The site on this target, a DUF3263 domain-containing protein from Rhodococcus, posed a mixed chemical problem. A binder had to cover two phenylalanine rings, one in a loop and one on a helix, beside a stretch of backbone whose polar groups needed hydrogen-bond partners. The starting design was a helical minibinder of 92 residues.

Target sequence: MTHDEHSMLAFAMKWLPYGGGDEQMLPEFGLVPSAFYQRLQTMLISRAFLGIEFATRQQLLEQCAVKLSSPAEPIRRKRKGAQIA

Starting binder sequence: SEEMEREVEELIARYVREAAEEIEREKGVVVTEEMMEFAEAVLNKPPAEDYADLFKDDKSPESKAFRAELKKQIRDVIEYAVRKRREAEAAA

Folding the sequences together gives this model.
Amino acid sequence: MTHDEHSMLAFAMKWLPYGGGDEQMLPEFGLVPSAFYQRLQTMLISRAFLGIEFATRQQLLEQCAVKLSSPAEPIRRKRKGAQIA
Amino acid sequence: SEEMEREVEELIARYVREAAEEIEREKGVVVTEEMMEFAEAVLNKPPAEDYADLFKDDKSPESKAFRAELKKQIRDVIEYAVRKRREAEAAA
Repeated sequence: MTHDEHSMLAFAMKWLPYGGGDEQMLPEFGLVPSAFYQRLQTMLISRAFLGIEFATRQQLLEQCAVKLSSPAEPIRRKRKGAQIA
Repeated sequence: SEEMEREVEELIARYVREAAEEIEREKGVVVTEEMMEFAEAVLNKPPAEDYADLFKDDKSPESKAFRAELKKQIRDVIEYAVRKRREAEAAA
């Protein structure tokens, strides 16, 4: 596991009890939250020997799923001119 | 190779069964086939190419550490499954 991956995992574990460290991700890693969680999810699914408890891995995966599936509500309206068939 | 991947899968399956038996003896619980299948499905497998030494030298300190860590992770997954079953039974 690379130094960057270790740092991301340690950061995620630190902020897990507080709902995640979303506002700190850009200053710390140069990543917006969606990019951070996508990378974290990939690492949790694919890497052997992360050195964390399985329960913690599952909590982090659940957090990733929530964060990646919680887009801002759609902007209320669609283009009106798209009605033409 | 496919042969090495199959050997890794067989090793994991053996370690899962061994861990299940140990947990059953230590805690007086039943570890079901479903729990063992869960453990095999969710464990991130070590890439065979990165861990080829596991299959060639099982006596080195590195190979022993690798095997110990793999067993620790397997045990952790099975204990999680047992705990989740117990939690579900308590909620019923």

At the outset, the binder's Phe38, Val42, Asp76, Val77 and Tyr80 surrounded target Phe54, while its Pro46, Tyr51, Phe66, Glu69, Leu70 and Gln73 lay against target Phe49. Binder Asn44 formed hydrogen bonds to the target backbone at Leu44, Ile45 and Arg47, and to Arg57.

All structures and binding outcomes described here were computed, not measured. Each variant was made from, and compared with, the best design up to that point, called the template. Mutations always refer to the binder.

## Variant 1: positions 46 and 66

Mutating proline 46 to phenylalanine and phenylalanine 66 to glutamine was expected to help, and this variant became the template. In its binder loop, Pro46 had touched only target Phe49, whereas Phe46 lay against target Ile45, Ser46, Arg47, Ala48 and Arg57. Gln66, in helix 4, kept the contact with Phe49, and binder Asp50 gained packing and a backbone hydrogen bond with target Ala48. The broader surface of the new ring was a plausible cause, although neither mutation was tested alone.

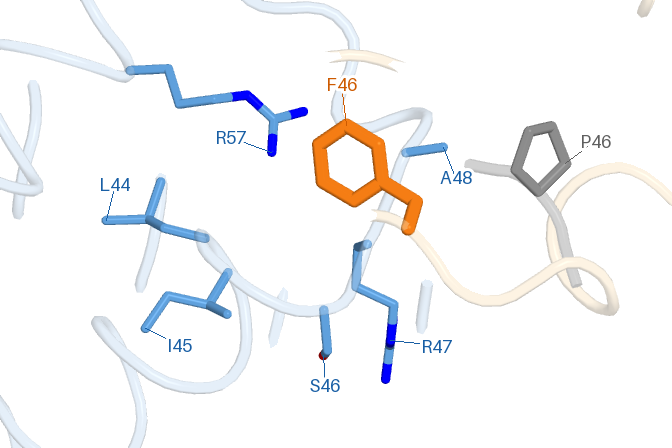
Proline 46 to phenylalanine near target Ile45, Arg47 and Arg57, with the old binder laid onto the new pose, the old side chain gray, the new one orange and target residues blue. In every panel, a dashed line is a polar contact in that particular model; the text goes by what most predictions agree on, which may be fewer bonds.

## Variant 2: positions 42 and 80

With valine 42 to methionine and tyrosine 80 to methionine, the binder ranked far lower. Val42 in helix 2 and Tyr80 in helix 4 had both packed against target Phe54, and Tyr80 had also reached Ala55 and Gln58. The variant could not be placed reliably on the target. Flexible methionines may have enclosed Phe54 less well than a branched side chain and a ring.

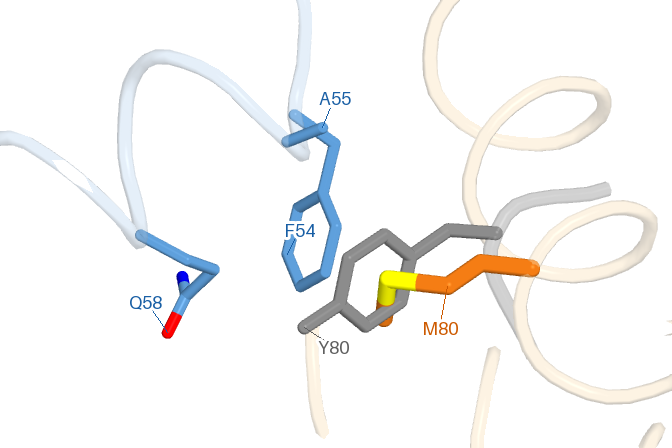
Tyrosine 80 to methionine beside target Phe54, Ala55 and Gln58.

## Variant 3: positions 38 and 50

Phenylalanine 38 to methionine, paired with aspartate 50 to isoleucine, made binding much less likely, by the model, and left the arrangement of the complex uncertain. Phe38 in helix 2 had rested on target Phe54, and Asp50 in helix 3 had bonded to the backbone of target Ala48. Methionine has no aromatic ring and isoleucine has no side-chain group for hydrogen bonding, so either loss could have mattered.

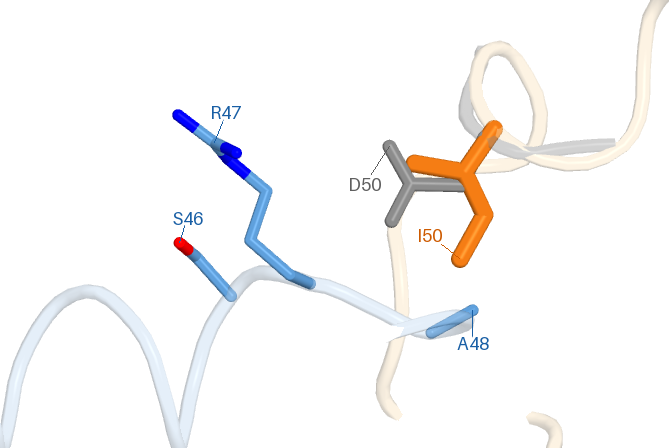
Aspartate 50 to isoleucine near target Ser46, Arg47 and Ala48, with the variant laid onto the template's pose.

## Variant 4: position 45

Lysine 45 to serine was expected to hurt greatly. No dependable complex was predicted, although Lys45, in helix 2, had made no lasting contact with the target. The contacts offered no explanation.

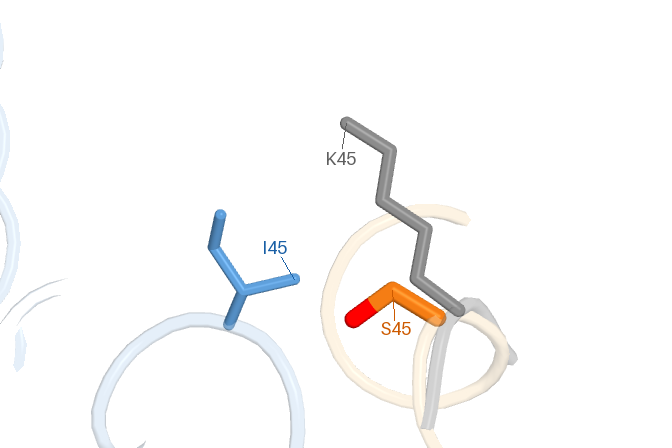
Lysine 45 to serine near target Ile45, with the variant laid onto the template's pose.

## Variant 5: positions 9 and 50

The combination of glutamate 9 to lysine and aspartate 50 to asparagine ranked higher, and both mutations were carried forward. Position 9, in helix 1, had no steady target contact before or after. Asn50 kept the interactions with target Ala48, added a hydrogen bond to the backbone of Ser46 and packed against Arg47. Binder Pro47 also met target Ser46.

Unlike aspartate, asparagine can donate hydrogen bonds to backbone carbonyls, which may have suited this stretch. A contribution from Lys9 could not be excluded.

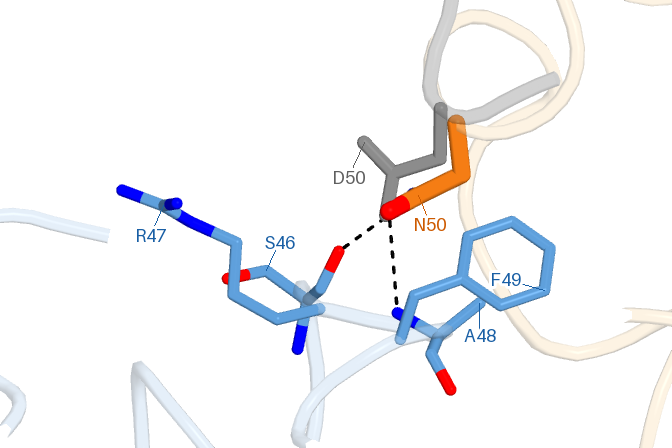
Aspartate 50 to asparagine beside target Ser46, Arg47, Ala48 and Phe49.

## Variant 6: position 36

Changing methionine 36 to lysine left the binder far less likely to bind, by the model. Met36, in helix 2, had not engaged the target consistently, so no direct contact accounted for the variant's uncertain placement.

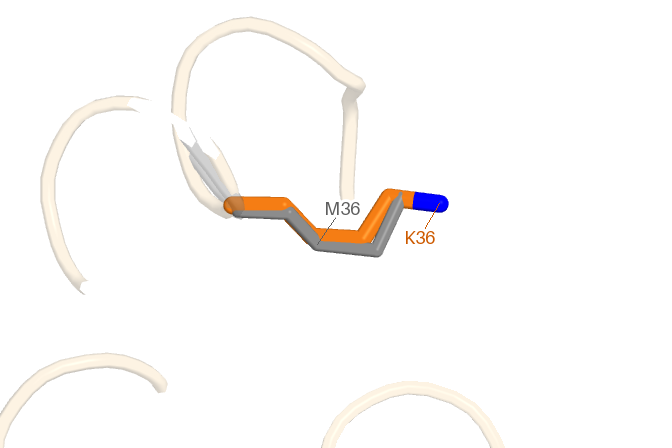
Methionine 36 to lysine, with the variant laid onto the template's pose and no target residue close enough to draw.

## Variant 7: position 86

Arginine 86 to leucine ranked far below the template and gave no trustworthy binding geometry. The mutation removed a charge from late in helix 4, where Arg86 had no persistent target partner. The cause was not evident at the interface.

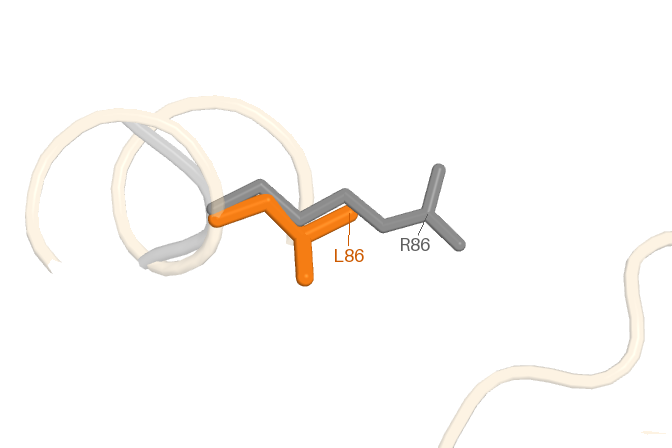
Arginine 86 to leucine, with the variant laid onto the template's pose and no target residue within drawing range.

## Variant 8: positions 50 and 73

Together, asparagine 50 to aspartate and glutamine 73 to alanine were expected to hurt. Asp50 held on to target Ala48 but lost the bond to Ser46 and the packing on Arg47, and binder Pro47 also left Ser46. In helix 4, Gln73 had bonded to the Ala48 backbone and packed against target Phe49, whereas Ala73 only grazed that ring. Both mutations removed an amide that had bonded to the target backbone, so the decline could not be assigned to one.

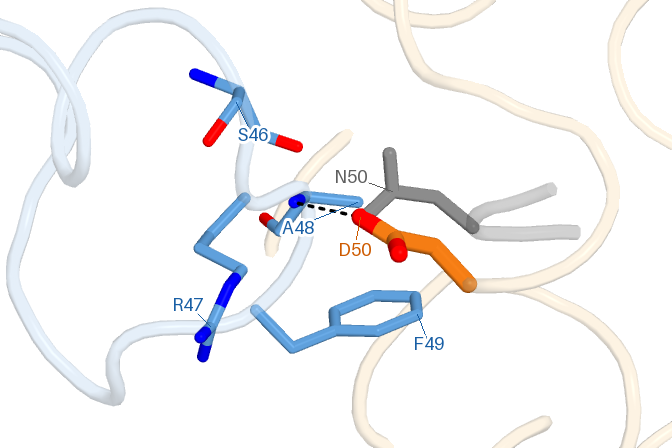
Asparagine 50 to aspartate beside target Ser46, Arg47, Ala48 and Phe49.

## Variant 9: position 46

Enlarging phenylalanine 46 to tryptophan ranked much lower. Trp46 formed a hydrogen bond to the backbone of target Ile45 and still met Arg47, Ala48 and Arg57, but it no longer packed on Ile45 or Ser46. The binder shifted, its Pro47 and Asn50 lost their hold on Ser46, and Asn50 parted from Arg47. The bulkier ring seemed to gain its bond at the expense of the surrounding fit.

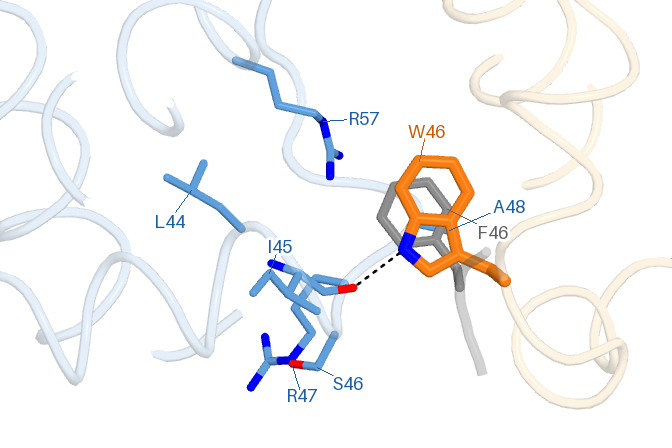
Phenylalanine 46 to tryptophan among target Leu44, Ile45, Ser46, Arg47, Ala48 and Arg57.

## Variant 10: positions 36 and 86

Combining methionine 36 to lysine with arginine 86 to leucine was expected to hurt severely, as each had alone. Neither original residue had been a steady part of the interface, and the complex was again too uncertain to interpret.

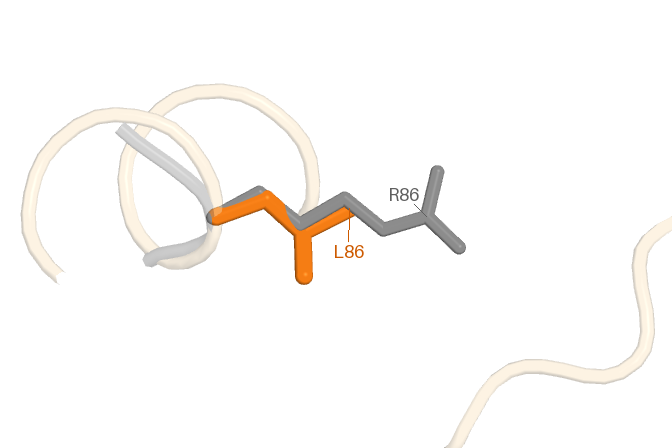
Arginine 86 to leucine, with the variant laid onto the template's pose and no target residue near enough to show.

## Variant 11: positions 50 and 69

The variant bearing asparagine 50 to glutamine and glutamate 69 to tryptophan was much less likely to bind, by the model. Gln50 preserved both backbone hydrogen bonds but no longer packed on target Arg47 or Ala48. Trp69, in helix 4, touched target Phe49 as the glutamate had. Binder Phe46, Pro47 and Tyr51 lost contact with target Ile45, Ser46 and Ala48, respectively. Either larger side chain might have held the surfaces apart, despite the surviving bonds.

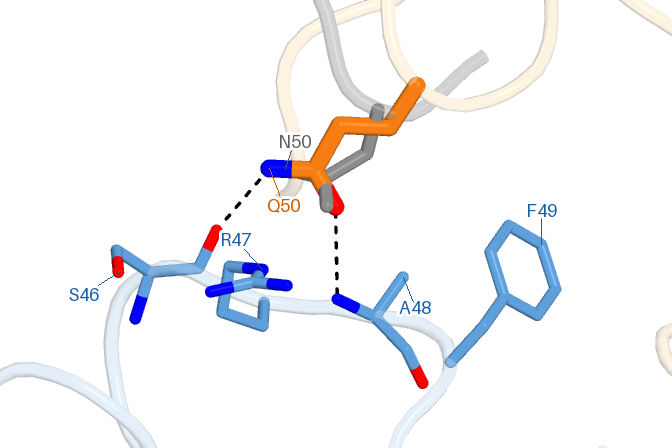
Asparagine 50 to glutamine beside target Ser46, Arg47, Ala48 and Phe49.

## Variant 12: position 80

Tyrosine 80 to leucine ranked far lower on its own. Tyr80 had covered target Phe54 and Ala55, and with leucine the binder's position could not be predicted with confidence. In keeping with the methionine in variant 2, this suggested that hydrophobicity alone could not replace the tyrosine's flat ring and reach.

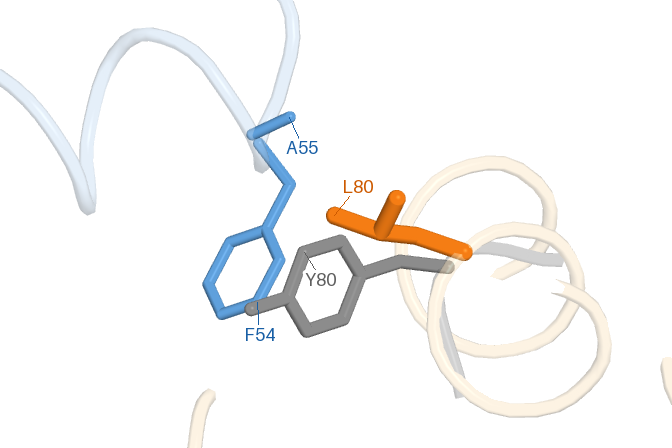
Tyrosine 80 to leucine near target Phe54 and Ala55, with the variant laid onto the template's pose.

## Variant 13: position 45

Lysine 45 to serine, now on the template containing Lys9 and Asn50, was expected to help and was retained. Neither lysine nor serine contacted the target steadily, and the only interface change was that binder Asn50 stopped packing on target Arg47. This did not explain the gain. The contrast with variant 4 suggested that the predicted effect depended on the rest of the sequence.

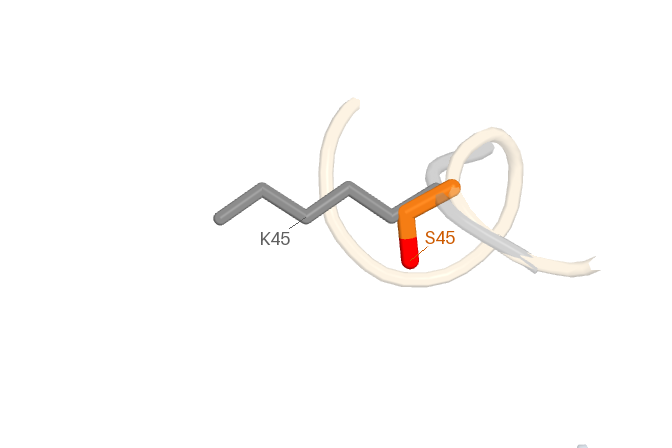
Lysine 45 to serine, with no target residue close enough to draw.

## Variant 14: positions 4 and 69

Methionine 4 to leucine with glutamate 69 to leucine left the ranking about level, and the template was kept. Position 4, in helix 1, remained outside the interface. Leu69 packed on target Phe49 as Glu69 had, while binder Gln73 lost its contact with that ring. A more hydrophobic neighbor for Phe49 brought no evident advantage in this pairing.

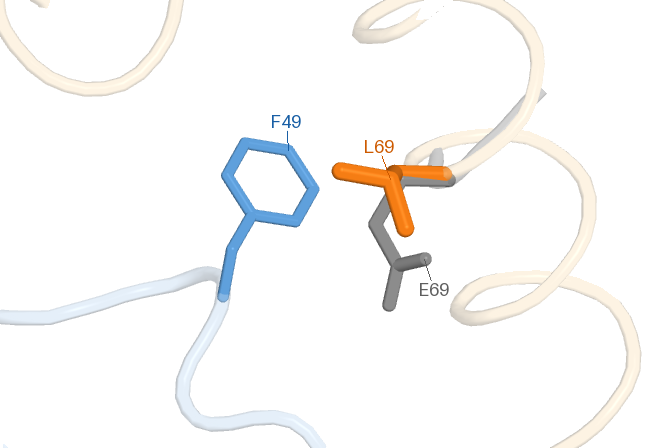
Glutamate 69 to leucine beside target Phe49.

## Variant 15: position 70

Replacing leucine 70 with phenylalanine made the design less likely to bind, by the model. Both side chains packed against target Phe49 from helix 4, so the contacts alone did not distinguish them. The larger, more rigid ring may have fitted less well.

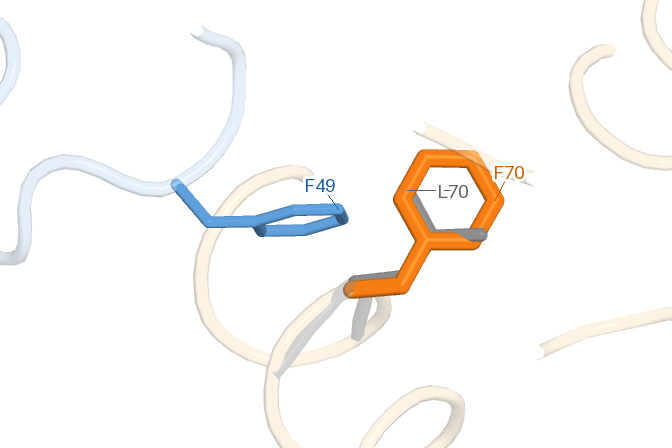
Leucine 70 to phenylalanine beside target Phe49.

## Variant 16: positions 36 and 58

Methionine 36 to lysine and aspartate 58 to glutamate were together expected to make little difference, and neither was adopted. Position 36 and loop position 58 lacked steady target contacts before and after. Lys36 was therefore not always damaging, although whether Ser45 or Glu58 made it tolerable remained unresolved.

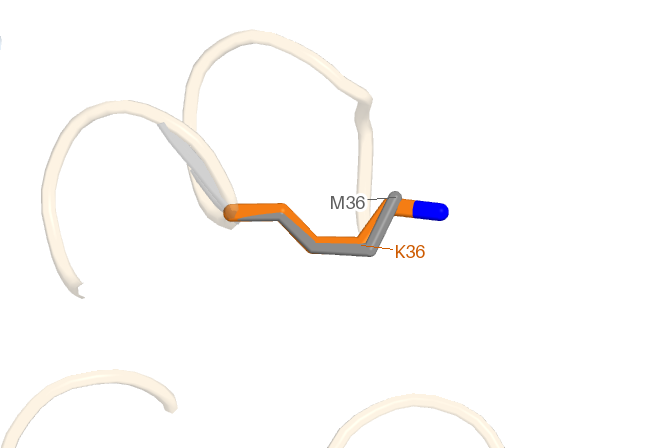
Methionine 36 to lysine, with the old binder laid onto the new pose and no target residue close enough to draw.

## The best design and what the predictions favored

Variant 13 was the best design overall. It carried Lys9, Ser45, Phe46, Asn50 and Gln66, ranked far higher than the starting design and had a confidently predicted interface.

Final binder sequence: SEEMEREVKELIARYVREAAEEIEREKGVVVTEEMMEFAEAVLNSFPAENYADLFKDDKSPESKAQRAELKKQIRDVIEYAVRKRREAEAAA

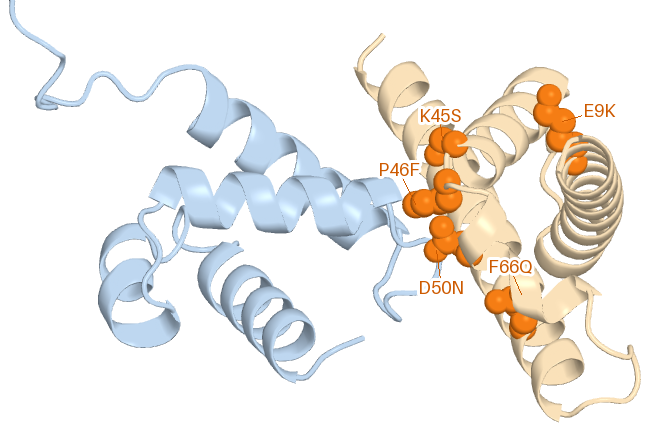
The whole final complex, with the target pale blue, the binder pale orange and side chains that differ from the start shown as orange spheres.

The predictions favored a binder that covered both target phenylalanines and fitted closely along target residues 45 to 48. Around target Phe54, this meant keeping binder Phe38, Val42 and Val77, the backbone hydrogen bond from Asp76, and especially the aromatic Tyr80. Around target Phe49, binder Tyr51, Gln66, Glu69, Leu70 and Gln73 provided a partly polar surface, with leucine preferred to phenylalanine at position 70.

Along residues 45 to 48, the favored arrangement was a phenylalanine at binder position 46, flanked by Pro47, and a short neutral amide at position 50 bonding to the backbone of target Ser46 and Ala48. The predictions argued against tryptophan at 46, an aliphatic residue at 80, and added bulk that kept hydrogen bonds but cost packing. Binder positions without steady target contact, such as 36, 45 and 86, could also change the ranking sharply and could not be assumed free to vary.